Client: A serine on a helix sits amid the site on my target, a PAS domain-containing protein from Marinobacter. The binder is a nanobody.

Target sequence: MQLLQQKDFKALVDNHPRAIMLSTTEPRIAYVNRMFRAVTGYQADEVLGEAPSLLSSGMHSSEFYQAMWDSIDHQGRWEGLIWNRRKNGETYPQWLTIYPVEHDDRRFYAGVFMDVGDITAGDERLASLAYYDPLTELPNRSLF

Starting nanobody: EVQLVESGGGLVQAGGSLRLSCVASGIDIGNNNMAWYRQPPGNERDWVATILRKSTAYADSVKGRFTVSRDNAKNTLYLQMNSLEPEDTATYYCWDGWNGIWGQGTLVTVSS

How do they meet?

Consultant: The structures and binding effects here are all computed, and none is measured in a laboratory. Numbering runs sequentially along each chain, with no antibody scheme. That serine, target S53, hydrogen-bonds to binder N33 in CDR1 and to the backbone of G97 and W98 in CDR3. CDR2 lies against target Y42, E46, G49, E50 and K87, while framework residues reach target S57, R85 and G89.

Client: What happens in the first round, with L52V and R53S in CDR2?

Consultant: The modelled interaction gets weaker. Binder L52 rests on target Y42 and E50, while R53 forms a salt bridge with E50 and a hydrogen bond to the G49 backbone. Both side chains shrink and a positive charge goes, but the variant has no reliable pose to show which matters. The starting design remains the template, the best so far.

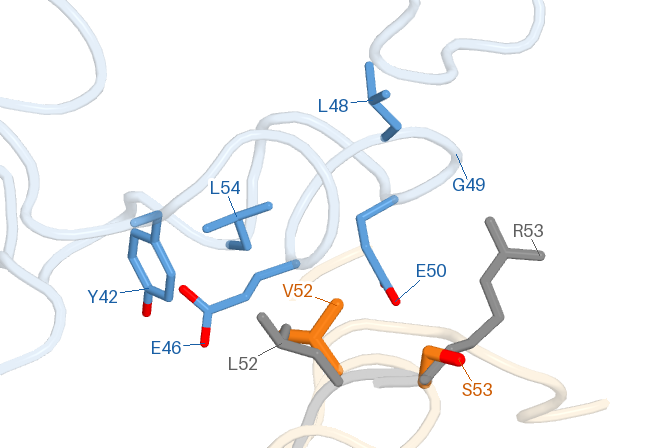
L52V and R53S are overlaid on the template pose, with old side chains gray, new ones orange and target residues, including Y42, G49 and E50, blue. Only one of the repeated predictions is pictured each time, with dashes for its possible hydrogen bonds; some don't hold up in repeat predictions, and the text doesn't count them.

Client: And T56G in CDR2 with G97H in CDR3?

Consultant: That pair comes out behind in the prediction. Binder T56 only grazes target K87, whereas the G97 backbone bonds to target S53 and S142. Histidine may crowd that close approach, or the new glycine may loosen CDR2, but the variant's placement is too uncertain to tell.

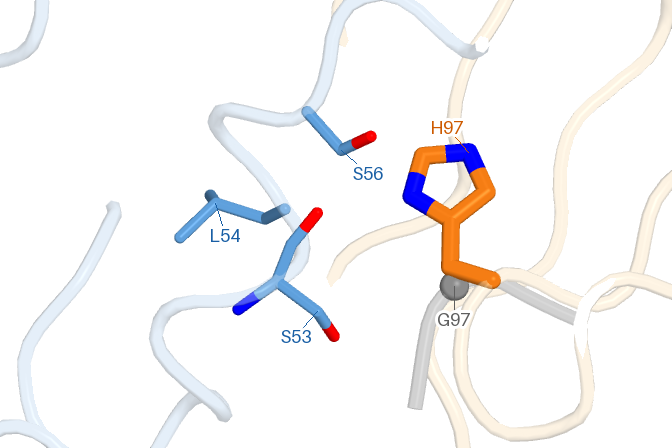
G97H is shown with target S53, L54 and S56.

Client: What about W98R alone?

Consultant: It is inferior by the score. The binder's tryptophan lies against target E26, P27 and A51. Arginine could in principle pair with the glutamate, but no dependable arrangement emerges. Losing a broad ring against proline and alanine is a plausible cost.

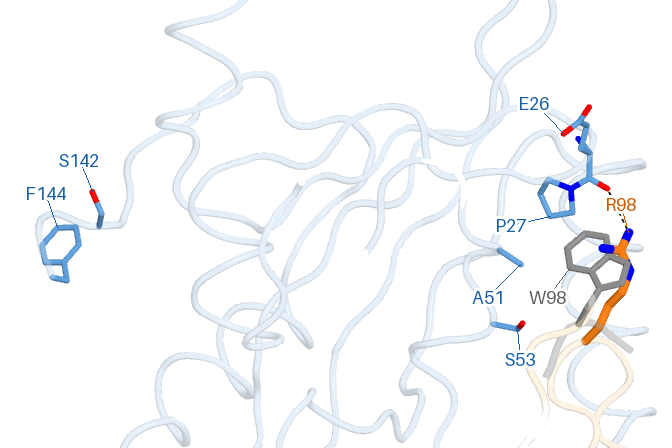
W98R appears beside target E26, P27, A51 and S53.

Client: How does L52F fare?

Consultant: The prediction puts it behind the template. Phenylalanine keeps the position hydrophobic, but it is larger and flatter than leucine and may not fit against target Y42 and E50. That is an inference, since its own contacts are unresolved.

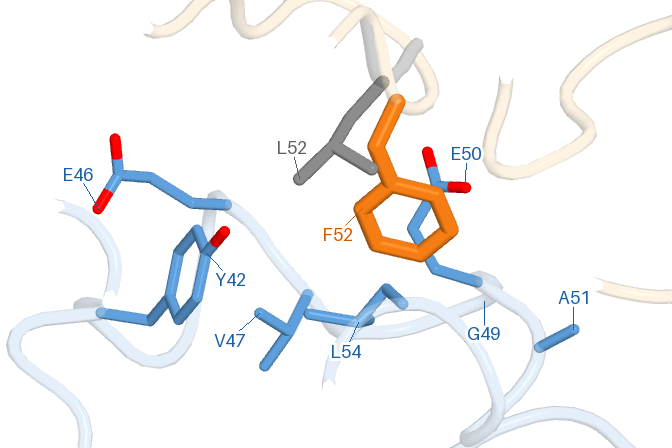
L52F is laid onto the template pose near target Y42, E50 and L54.

Client: Suppose CDR3 takes W95R and G97L together.

Consultant: The computed interaction weakens. Binder W95 leans on target S56, and G97 brings its backbone up to target S53. One swap trades an aromatic face for a charge, and the other adds bulk where there is no side chain. With no trustworthy pose, neither can be singled out.

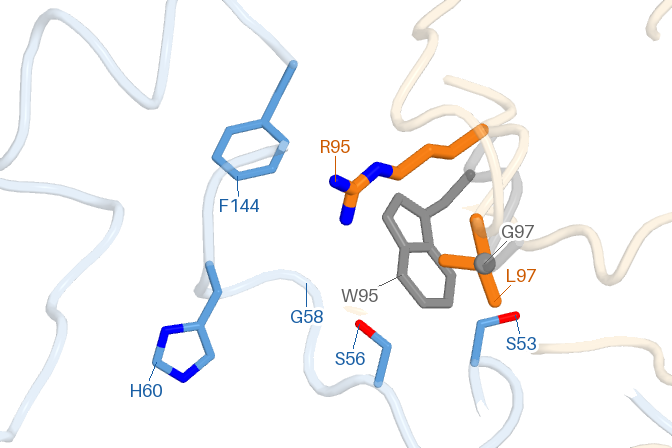
W95R and G97L are drawn with target S53, S56, G58 and H60.

Client: What if L52F comes with S55T?

Consultant: By the score, this is inferior to the template. Binder S55 sits against target E46, and threonine adds a methyl group there. The model cannot place the variant firmly. Because L52F already loses ground alone, this round says little about threonine itself.

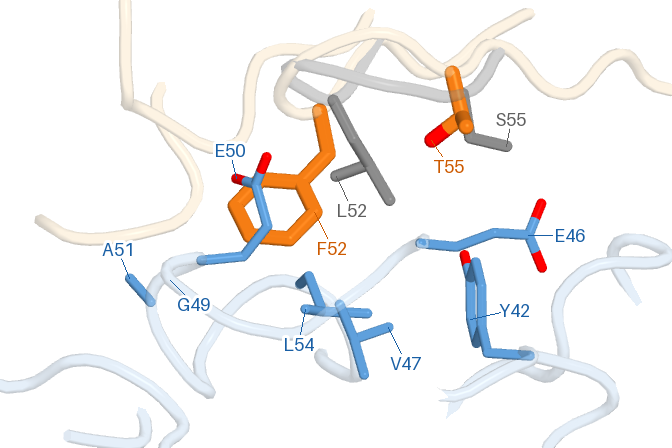
L52F and S55T are superimposed on the template pose by target Y42, E46 and E50.

Client: What does N33Y do in CDR1?

Consultant: It weakens the modelled interaction. Binder N33 hydrogen-bonds to the side chain and backbone of target S53 and touches L54. A tyrosine ring probably needs more room than this stretch of helix allows, although there is no settled pose to confirm a clash.

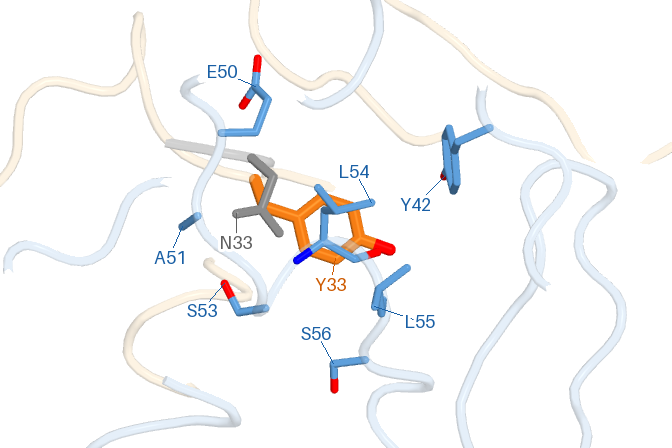
N33Y is set on the template pose among target A51, S53 and L54.

Client: And N33T combined with W98M?

Consultant: The combination falls behind in the prediction. Threonine replaces the amide facing target S53 with a branched side chain, and methionine replaces the ring on target P27 with a flexible chain. Either could hurt, and the new contacts are uncertain.

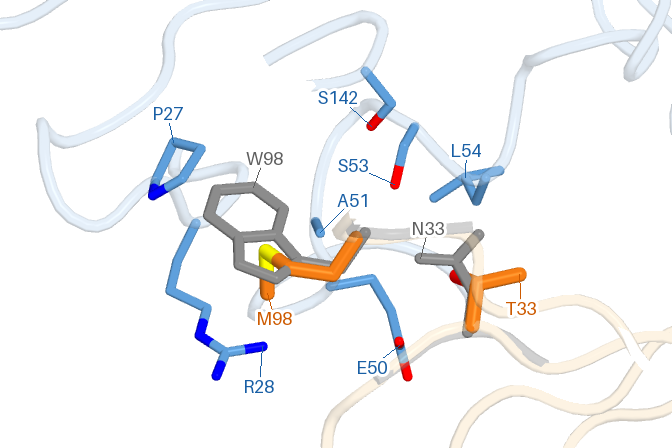
N33T and W98M are overlaid on the template pose with target P27, S53 and L54.

Client: Does a swap as small as L52I register?

Consultant: Yes, it is inferior by the score. Isoleucine matches leucine in size but branches nearer the backbone, and it yields no convincing pose. Together with the phenylalanine result, this suggests that the surface at target Y42 and E50 selects for shape as well as hydrophobicity.

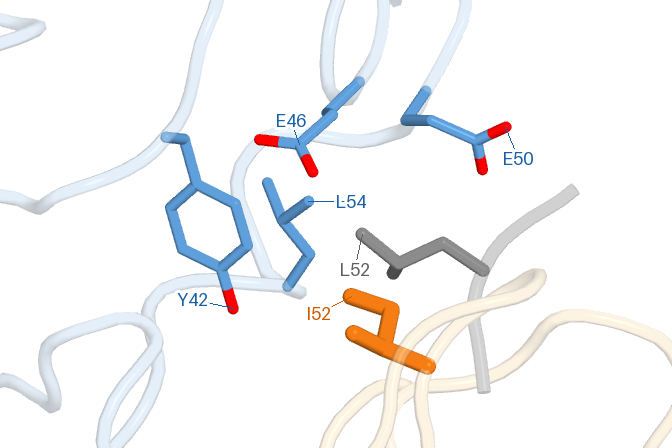
L52I is shown against target Y42, E46, E50 and L54.

Client: How about R53N with S55H?

Consultant: Predicted binding gets weaker. Asparagine cannot reproduce the salt bridge from binder R53 to target E50, and histidine puts a ring where a small serine meets target E46. Both are plausible costs on this acidic patch, but the variant's position is undetermined and the swaps are not separated.

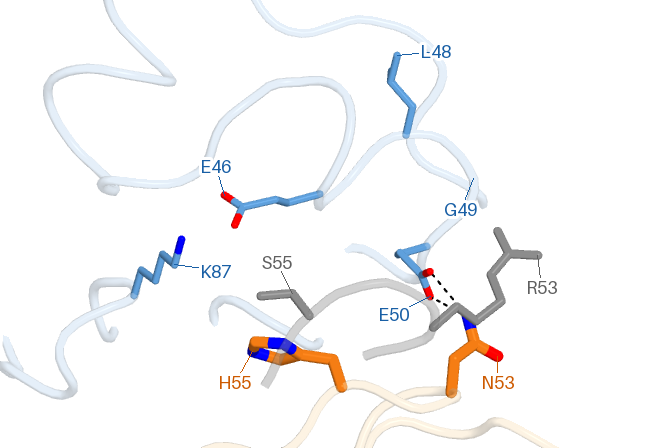
R53N and S55H appear with target E46, G49 and E50.

Client: What comes of W98D and G100V in CDR3?

Consultant: They come out far ahead in the prediction, and both enter the template. Binder G100 only brushes target N140 and S142, whereas V100 settles against S62 and Y65 on a target helix. D98 gives up the tryptophan's packing and hydrogen-bonds to target S53.

The pose also shifts. Binder L52 gains target L54, and the binder's K54 backbone bonds to target E50. Binder N31 loses its bond to target R28, and binder R53 loses its G49 packing and E50 salt bridge. Valine's new nonpolar contact is an attractive explanation, but it cannot be separated from the aspartate or the shift.

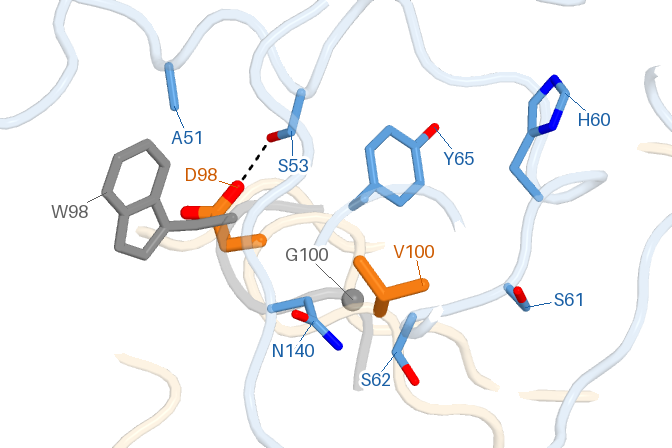
W98D and G100V are drawn with target S53, S62, Y65 and N140.

Client: On that template, what do N31S and D98Y do?

Consultant: The modelled interaction gets stronger, so both are carried forward. Binder N31 has no stable contact at this point, while S31 bonds through its backbone to target R28. Y98 puts a ring back on target P27 and holds S53 through its own backbone.

Elsewhere, binder N33 gains a bond to the target L54 backbone, L52 moves from target L54 to Y42, and R53 regains target G49. The bond from binder K54 to E50 goes. Aromatic rings often sit well on proline, though this round alone cannot assign the gain.

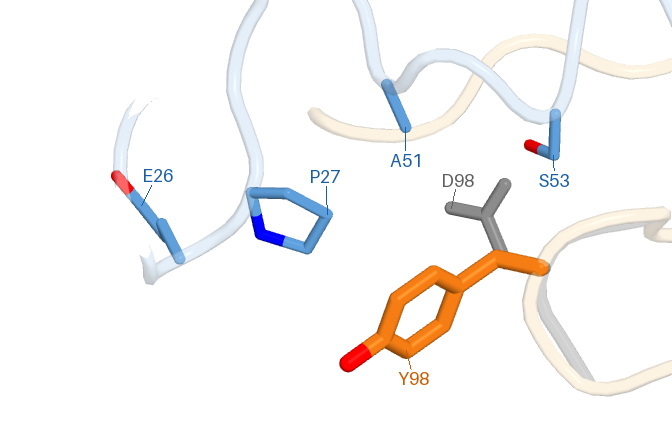
D98Y is shown beside target E26, P27, A51 and S53.

Client: What is the effect of N33S?

Consultant: It is superior by the score and joins the template. Binder N33 hydrogen-bonds to target S53 and to the backbone of A51 and L54, yet serine keeps only the packing on L54. Meanwhile binder N32 gains a bond to target R28 and Y98 reaches target A51, while W95 loses its packing on target S56. A smaller residue may let the neighboring loops settle better, which would fit tyrosine's poor showing here. Giving up hydrogen bonds at one position need not cost the interface as a whole.

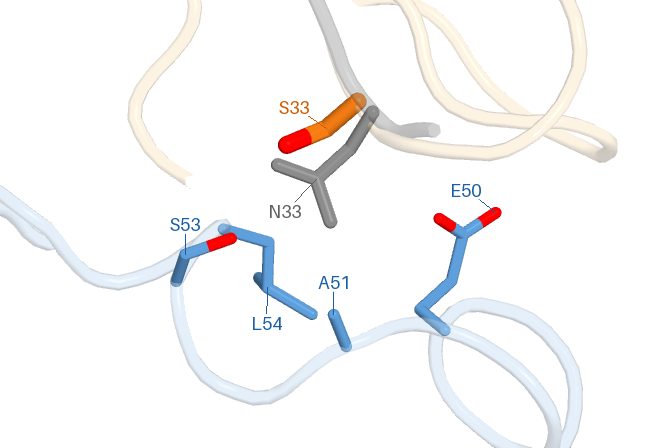
N33S appears among target E50, A51, S53 and L54.

Client: And returning to asparagine with S31N?

Consultant: The prediction is about level, and the template keeps S31. Both residues bond to target R28 through their backbone, so the side chain seems to matter little. That hints that D98Y supplies the earlier paired gain, although the background now differs.

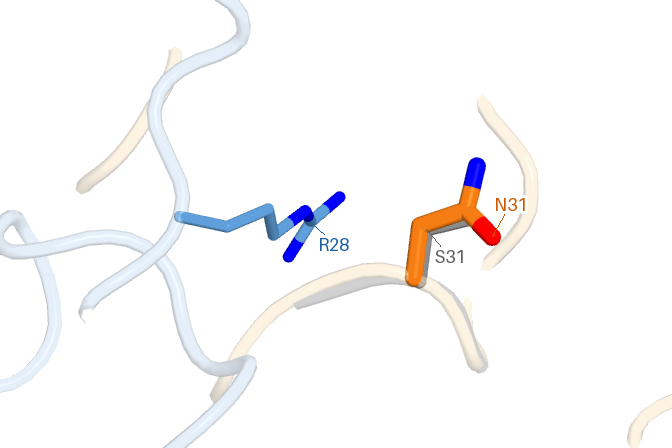
S31N is drawn with target R28.

Client: What about S55F in CDR2?

Consultant: The modelled interaction becomes far weaker. In this template, binder S55 both touches target E46 and hydrogen-bonds to it. Phenylalanine removes the hydroxyl and would bring a bulky nonpolar ring up to a carboxylate. That is the likely problem, though no credible pose shows it.

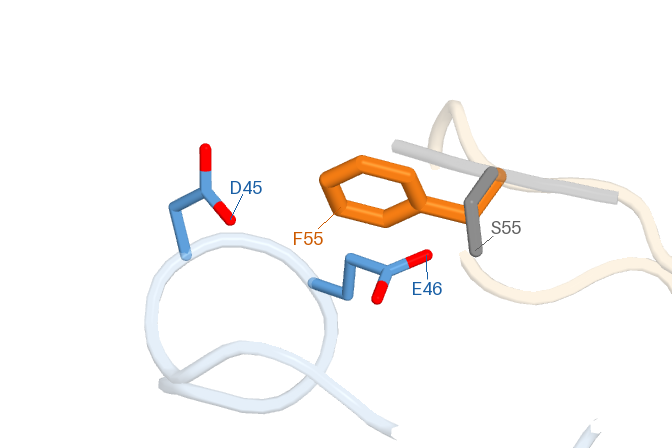
S55F is laid onto the template pose beside target D45 and E46.

Client: How does N32S compare?

Consultant: It comes out behind in the prediction, so N32 stays. The binder's asparagine hydrogen-bonds to target R28, while serine finds no lasting partner, probably because it is too short. Binder L52 picks up target L54, apparently without making up the loss.

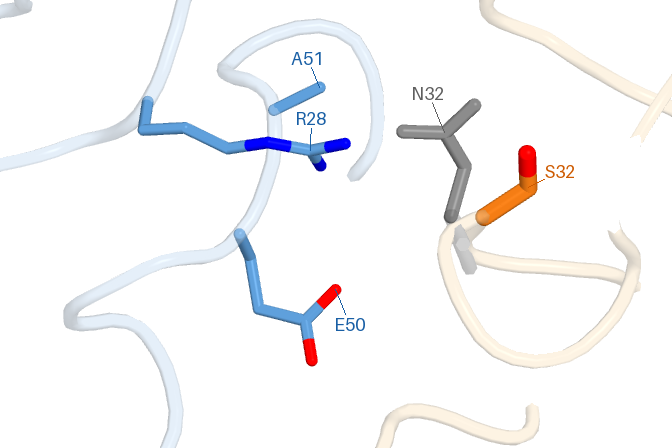
N32S is shown near target R28, E50 and A51.

Client: Which design is best overall?

Consultant: The template that emerges from the N33S round. It carries N31S, N33S, W98Y and G100V relative to the start, comes out far ahead of it in the prediction, and has a confidently modelled interface.

Its sequence: EVQLVESGGGLVQAGGSLRLSCVASGIDIGSNSMAWYRQPPGNERDWVATILRKSTAYADSVKGRFTVSRDNAKNTLYLQMNSLEPEDTATYYCWDGYNVIWGQGTLVTVSS

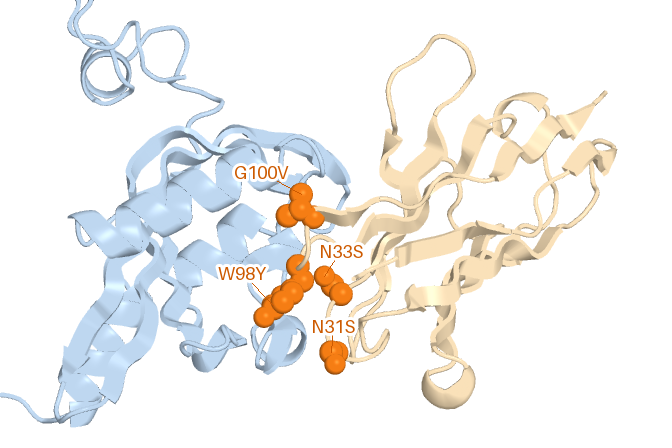
The whole final complex is shown with the target pale blue, the binder pale orange and the side chains that differ from the start as orange spheres.

Client: So what does this target want from a binder?

Consultant: In CDR1, the predictions favor asparagine at 32 to reach target R28 and a small serine at 33 against target L54, while 31 accepts serine or asparagine. In CDR2, they favor leucine at 52 on target Y42 and E50, and a small hydrogen-bonding side chain at 55 for target E46. Binder R53 stays along target G49 and E50, but it changes only in paired swaps and ends up near the like charge of target R28, so the need for its charge is unproven.

In CDR3, the favored combination is tyrosine at 98, which in the final model bonds to the target E26 backbone and rests on A51, with valine at 100 on target S62 and Y65. Binder W95 meets target S56 and G58. Framework Y37 and W47 cover target R85, and W102 touches G58, though no swap tests those framework positions.

The predictions argue against large rings at binder 33 and 55, phenylalanine or isoleucine at 52, serine at 32 and arginine at 98. Less certainly, since the evidence comes from paired swaps, they also discourage replacing G97 with anything bulky.